TsaE from Zetaproteobacteria is a protein involved in making the tRNA modification threonylcarbamoyladenosine. The binder was a nanobody, numbered here sequentially along its chain.

Target sequence, possibly a single domain: MQFLAVNEAATVEVACGLAARLKAGDVVALHGDLGAGKSFFSRAVMRALGVRDQALPSPTFAIIQEYDADGCRVAHMDWYRLDDAEEIEMLGVRDYFQPPWICLIEWPGRAPALLPGSVISVHLQCCDDHADARRIDIDG

Starting nanobody: EVKLVESGGGLVQPGGSLRLSCAASGSISSFRAIGWYRQTPGKQRDLVADIRRADLLAYGDSVKGRFTISRDNTKNTVYLQMNSLKPEDTAVYYCYGELSPTLQYWGQGTQVTVSS

A model of the two together, with the target as the first chain:
Amino acid sequence: MQFLAVNEAATVEVACGLAARLKAGDVVALHGDLGAGKSFFSRAVMRALGVRDQALPSPTFAIIQEYDADGCRVAHMDWYRLDDAEEIEMLGVRDYFQPPWICLIEWPGRAPALLPGSVISVHLQCCDDHADARRIDIDG
Amino acid sequence: EVKLVESGGGLVQPGGSLRLSCAASGSISSFRAIGWYRQTPGKQRDLVADIRRADLLAYGDSVKGRFTISRDNTKNTVYLQMNSLKPEDTAVYYCYGELSPTLQYWGQGTQVTVSS
Repeated sequence: MQFLAVNEAATVEVACGLAARLKAGDVVALHGDLGAGKSFFSRAVMRALGVRDQALPSPTFAIIQEYDADGCRVAHMDWYRLDDAEEIEMLGVRDYFQPPWICLIEWPGRAPALLPGSVISVHLQCCDDHADARRIDIDG
Repeated sequence: EVKLVESGGGLVQPGGSLRLSCAASGSISSFRAIGWYRQTPGKQRDLVADIRRADLLAYGDSVKGRFTISRDNTKNTVYLQMNSLKPEDTAVYYCYGELSPTLQYWGQGTQVTVSS
């Protein structure tokens, strides 16, 4: 499914549509360059899943942030600062690839071999003609 | 009751273009989704493209970069510009509108045939 979101409200609609399809055990891999809106999209998905936490800080330094949600739990991960798959595996990230967890992983390219075969891939791209516009491609 | 009427279908050669129109008998601005599905014999209807809330545009994978959906709310009309048509685009194209999760409207369909 491919989306053209002309503003942030439209990007939130994509995130809400994805969240409605997610089930415990699902893994979402978020691809895009710096500034493409991965964290904005992740926060919109988490809100739609029922995460009530007031602040949703970037997991860049913590690597993994855990949240309670409606009928599941959310693990929000950022692999940007990790050097290789061995370092990522030592954090026990595979333990989250099962119920009750829904995983949102930013910078999955650091360790693509760790991702399950059923991963849902989201690709975010900026549009040249509008600062808030995004092309969003969802596979899986 | 809202009625949806498609027009613009026909026979076209591969690589050609067509523009489909869907005229609605009522306002389309309140629809949660309005757009196009297509069906080949013996298969389910597949999403081609629709316009959702917040003017979000959605496209099926098989039409990426070739088709463009648009609307004119003052005319209550939705358009599908189909470029670079392929034989696999041959189908009946249905206009579709969803006012709510339980209230959906379908047009009668228009045939598009892409053949050399």

The site comprised the target's first strand (M1 to A5), a loop (V6, N7), a helix face (A9, A10, E13, V14) and the nearby D137 and D139. The nanobody met it with CDR2 and adjoining framework residues. All structures and effects came from computation, not from experiment.

Each variant was compared with the reference, the best design up to that point.

## Variant 1

R53->N in CDR2 was predicted to tighten binding. Arginine had rested against target E13 and formed a salt bridge with it, whereas asparagine made a hydrogen bond. A short, neutral donor may have reached this carboxylate at less cost in flexibility. The variant became the reference.

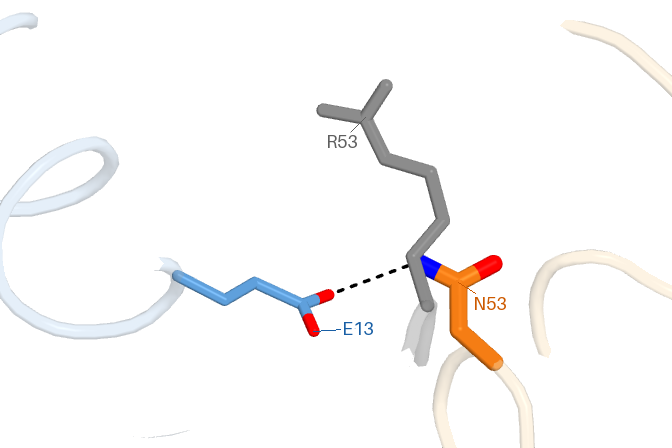
R53->N beside target E13, with the old side chain gray, the new one orange and target residues blue. In every panel, a dashed line is a polar contact in that particular model; the text goes by what most predictions agree on, which may be fewer bonds.

## Variant 2

With L56->K/L57->Q in place, the expected affinity fell sharply, and no reliable binding mode emerged. Binder L56 had nestled among target F3, A5, A10, E13 and V14, while L57 had lain against L4 and shared a backbone hydrogen bond with it. Polar replacements probably suited these largely apolar surfaces poorly, though their effects could not be separated.

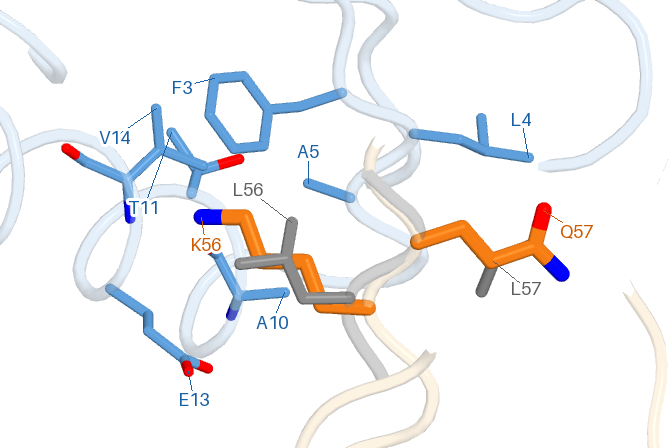
L56->K/L57->Q overlaid on the reference pose, near target F3, L4, A5, A10, E13 and V14.

## Variant 3

Following N53->D/L57->I, the modelled complex was far less stable, and its geometry uncertain. Aspartate replaced the hydrogen-bond donor to target E13 with a like charge, while isoleucine changed the shape presented to L4. Repulsion was a plausible cause, but neither mutation was tested alone.

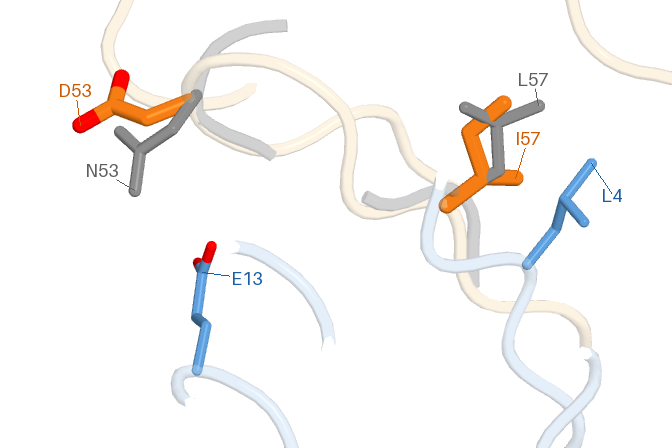
N53->D/L57->I overlaid on the reference pose, near target L4 and E13.

## Variant 4

R52->G was predicted to loosen binding greatly, leaving no dependable pose. This CDR2 arginine had only grazed target M1, F3 and E13, so direct contacts did not explain the loss. It may have supported the loop's shape.

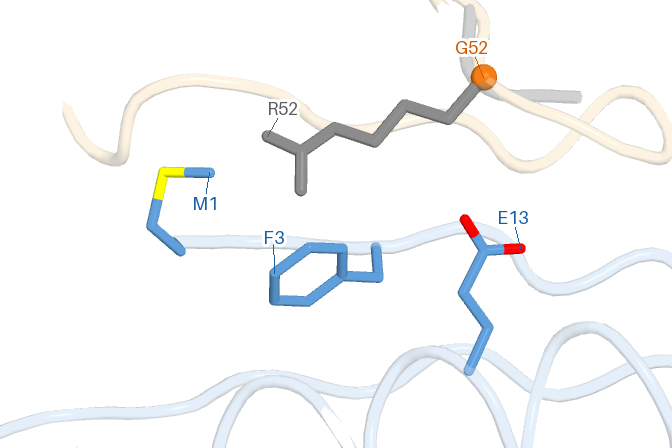
R52->G overlaid on the reference pose, near target M1, F3 and E13.

## Variant 5

With L56->Y, the nanobody was expected to bind much worse and could not be placed with confidence. Leucine had occupied the space between F3 on the target strand and A10 and V14 on the helix. A rigid phenol ring was probably too large for it.

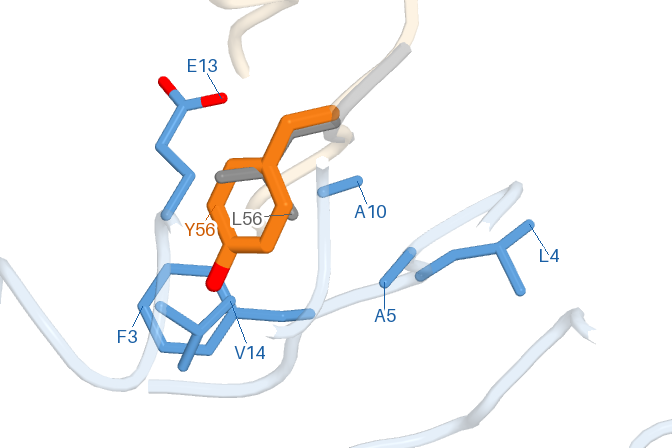
L56->Y overlaid on the reference pose, among target F3, A5, A10, E13 and V14.

## Variant 6

After A58->M in CDR2, the computed complex was less stable. Methionine kept alanine's contact with target F3 and also reached M1, but binder L56 lost touch with E13. The extra bulk may have shifted the neighboring packing.

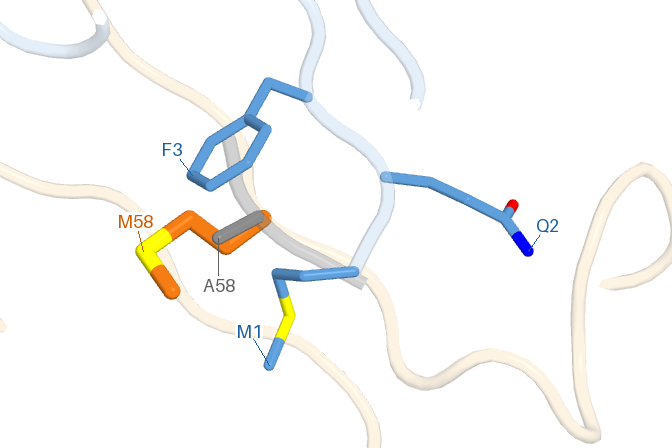
A58->M beside target M1, Q2 and F3.

## Variant 7

R52->T gave much looser predicted binding and no well-defined complex. As with glycine, the loss was out of proportion to arginine's faint contacts with target M1, F3 and E13. Added backbone flexibility could not explain both results, suggesting that arginine's length or charge mattered.

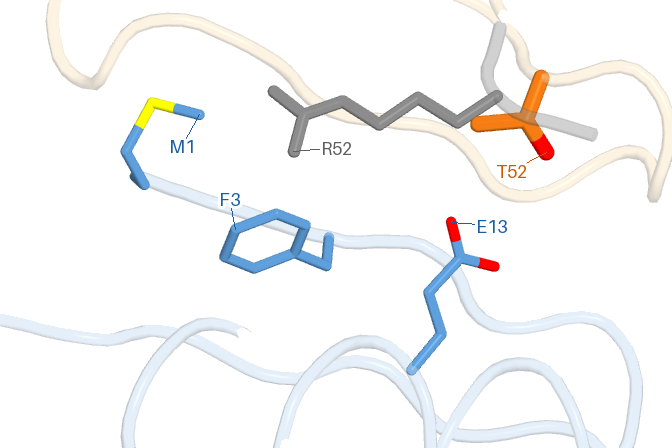
R52->T overlaid on the reference pose, near target M1, F3 and E13.

## Variant 8

With D55->H in CDR2, the expected affinity was about the same. Histidine retained the backbone hydrogen bond to target V6, leaned on A9, A10 and E13, and hydrogen-bonded to E13. Binder L56 meanwhile lost its E13 contact, perhaps offsetting these gains. The mutation was not kept.

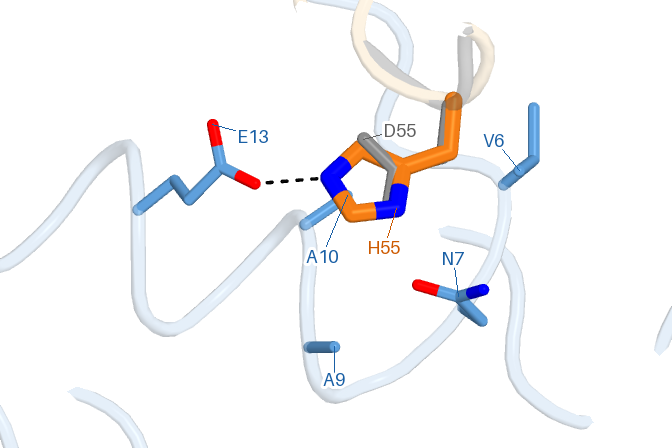
D55->H beside target V6, N7, A9, A10 and E13.

## Variant 9

Following D55->S, the modelled complex was about equally stable. Serine, like aspartate and histidine, bonded to target V6 through its backbone, which suggested that the side chain was secondary here. The reference kept D55.

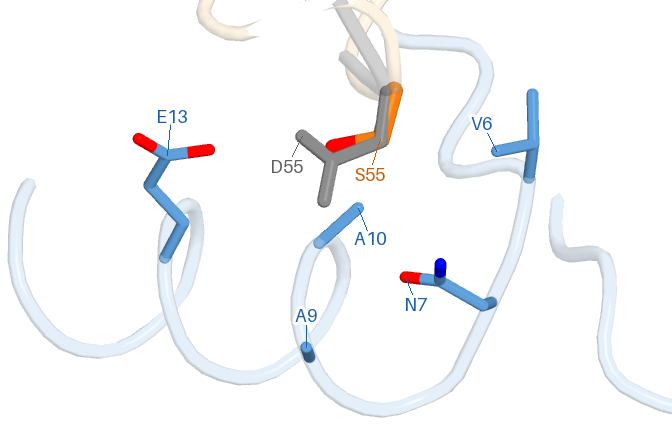
D55->S near target V6, N7, A9, A10 and E13.

## Variant 10

A54->Y in CDR2 was predicted to tighten binding greatly. Alanine, although it touched the helix in the starting design, had no consistent target contact in the reference. Tyrosine lay across target A9, A10 and E13, where the small alanine side chains probably left an accessible surface for a flat ring. This variant became the reference.

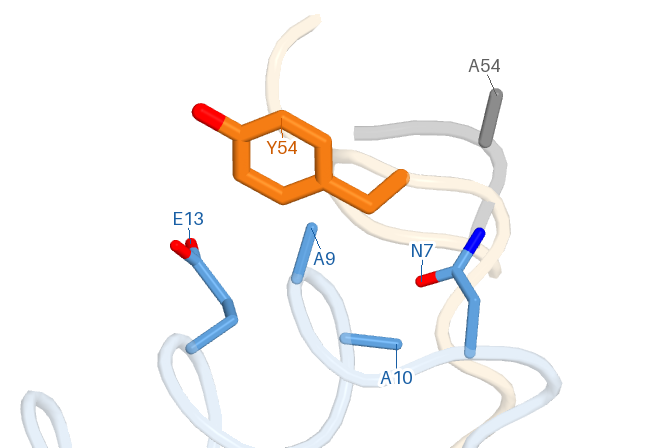
A54->Y by target N7, A9, A10 and E13, with the previous binder overlaid on the new pose.

## Variant 11

With D55->G/L57->V in place, the nanobody was expected to bind far worse. Binder position 55 only brushed target L4 and V6, before and after. Valine kept the backbone hydrogen bond to L4 but lost leucine's packing, and binder N53 lost its bond to E13. A looser loop and a shorter side chain may both have contributed.

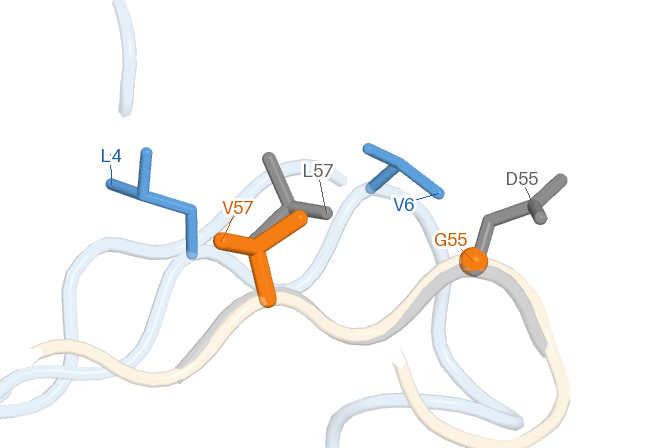
D55->G/L57->V near target L4 and V6.

## Variant 12

After L57->V alone, the computed complex was less stable. The backbone bond to target L4 survived, but valine seemed too short to maintain the side-chain contact. The penalty was smaller than in the preceding variant, implying that G55 had added harm of its own.

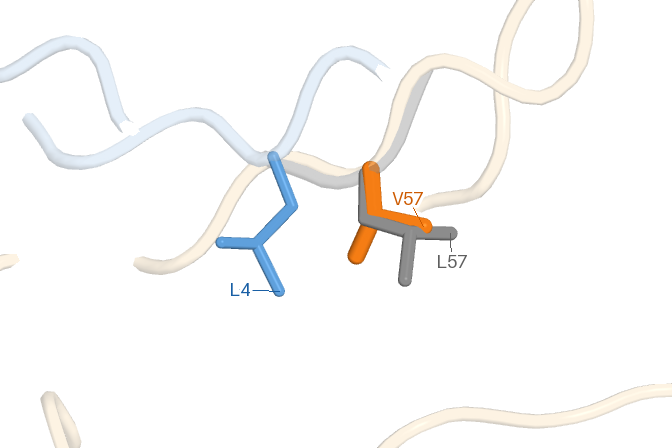
L57->V beside target L4.

## Variant 13

L56->F greatly weakened predicted binding and left the pose unresolved. Phenylalanine was hydrophobic, yet it replaced leucine among target F3, A5, A10, E13 and V14 as poorly as tyrosine had. Ring size and shape therefore seemed a likelier problem than tyrosine's hydroxyl.

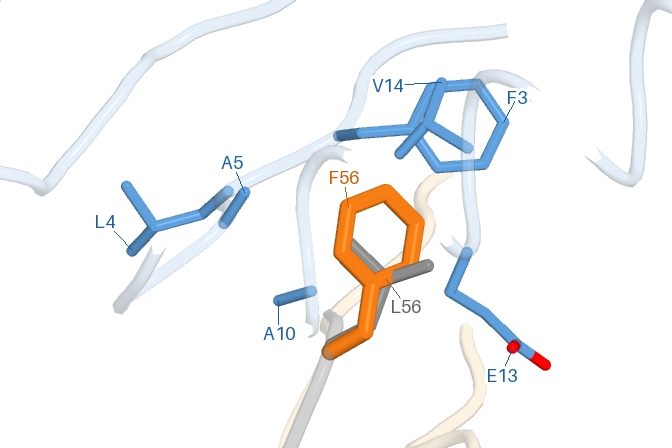
L56->F overlaid on the reference pose, among target F3, A5, A10, E13 and V14.

## Variant 14

With L56->N/L57->T, the expected affinity dropped steeply, and no trustworthy arrangement was found. Asparagine was close to leucine in size but brought an amide to the hydrophobic pocket, while threonine offered target L4 a shorter, more polar partner. Either change could have weakened the packing.

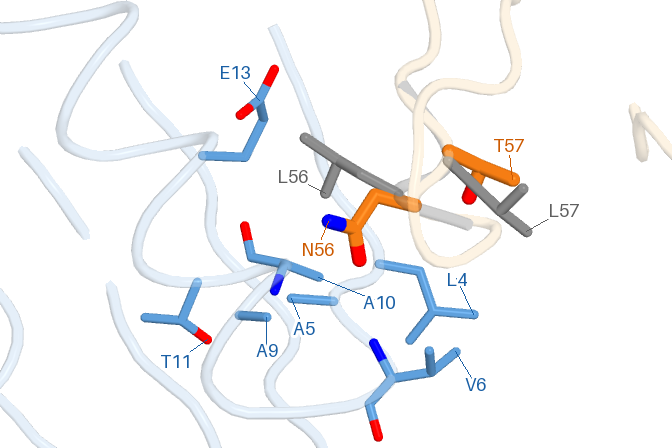
L56->N/L57->T overlaid on the reference pose, near target L4, A5, A10 and E13.

## Variant 15

Following Y54->R/Y59->F, the modelled complex was less stable. Arginine formed no lasting contact where tyrosine had covered target A9, A10 and E13. At CDR2 position 59, phenylalanine preserved the backbone hydrogen bond to Q2. Binder D55 gained packing and a backbone bond with V6, plus a hydrogen bond to N7. The lost helix contact probably outweighed these, though the mutations were not separated.

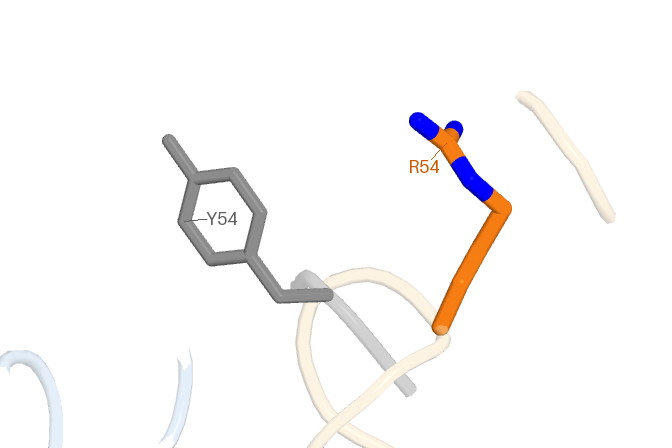
Y54->R with the previous binder overlaid on the new pose and no target residue close enough to be drawn.

## Variant 16

L57->V/Y59->L was predicted to tighten binding. Both positions kept their backbone bonds, to target L4 and Q2 respectively. L59 added a contact with L4 that tyrosine had lacked, and V57 now packed there too. Binder D61 came near the like-charged target D137 without cancelling the gain. Since V57 alone had been unfavorable, L59 evidently made the difference, perhaps by closing an aliphatic cluster around L4. Both mutations entered the reference.

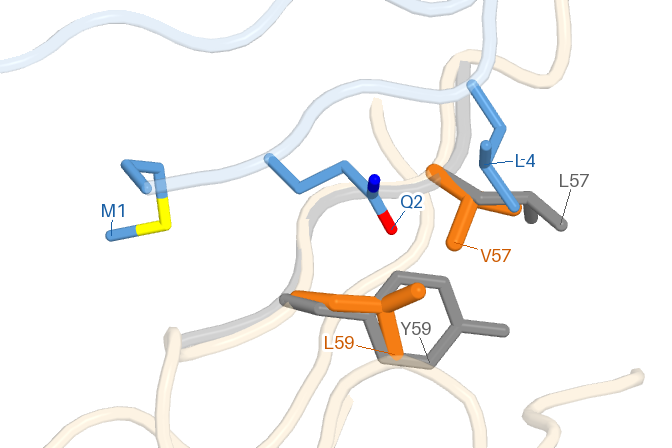
L57->V/Y59->L beside target M1, Q2 and L4.

## Variant 17

With L59->F in place, the nanobody was expected to bind worse. The backbone bond to target Q2 remained, but neither F59 nor V57 packed against L4. Binder K64 also lost its salt bridge to target D137, although the unfavorable approach of D61 to D137 was relieved. This supported the view that V57 depended on a neighboring leucine.

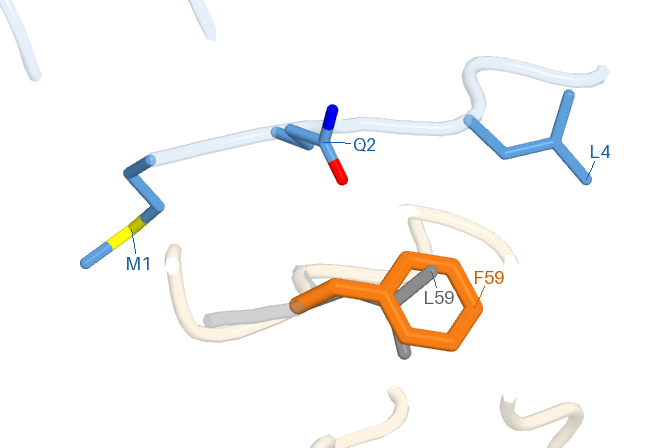
L59->F beside target M1, Q2 and L4.

## Variant 18

After L56->R, the computed complex was far less stable and had no convincing pose. Leucine's contacts had included target E13, a possible partner for arginine, but the others, F3, A5, A10 and V14, were apolar. A long, charged side chain probably could not fit among them.

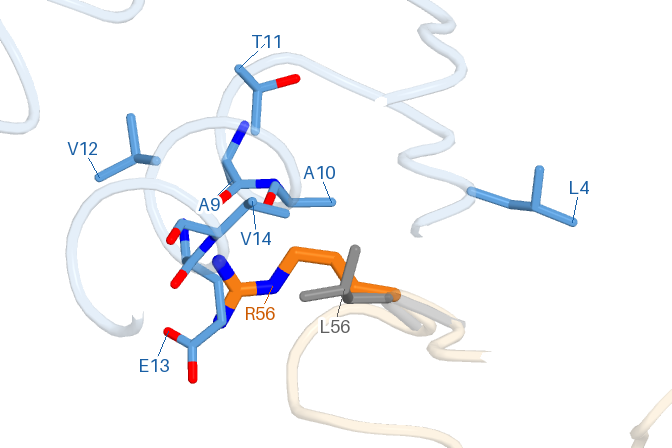
L56->R overlaid on the reference pose, near target L4, A9, A10, E13 and V14.

## What the target favored

The best design was variant 16, carrying R53->N/A54->Y/L57->V/Y59->L. Its interface was modelled with confidence, and it was predicted to bind far better than the starting nanobody.

Final sequence: EVKLVESGGGLVQPGGSLRLSCAASGSISSFRAIGWYRQTPGKQRDLVADIRNYDLVALGDSVKGRFTISRDNTKNTVYLQMNSLKPEDTAVYYCYGELSPTLQYWGQGTQVTVSS

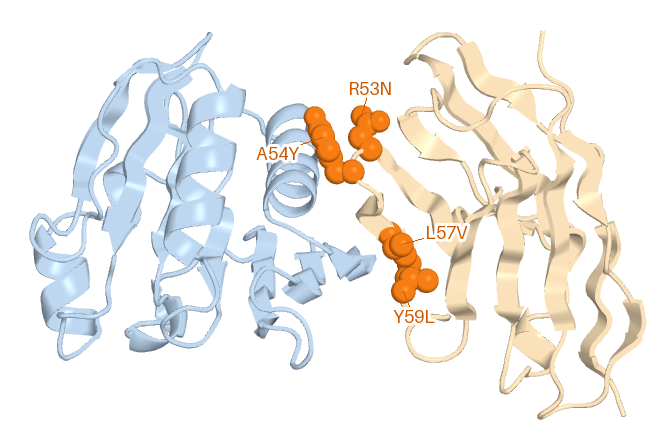
The final complex, with the target pale blue, the binder pale orange and side chains that differ from the start as orange spheres.

The predictions favored a CDR2 that paired with the target's first strand, through backbone bonds from binder 57 to L4 and from 59 to Q2. Around that pairing, they favored leucine at 56 in the pocket between strand and helix, tyrosine at 54 over target A9, A10 and E13, and the V57 and L59 pair against target L4. Alanine was preferred to methionine at 58 and asparagine to arginine at 53, although the N53 hydrogen bond was not evident in the final model. Position 55 tolerated aspartate, histidine or serine. In the framework, L47 and D61 contacted target M1 and K64 met Q2 and D137, but these positions were never varied.

The predictions disfavored aromatic or charged replacements for L56, small replacements for R52, and valine at 57 without leucine at 59. Glycine at 55, aspartate at 53, arginine at 54 and polar residues at 57 also looked unfavorable, though each was seen only alongside another mutation.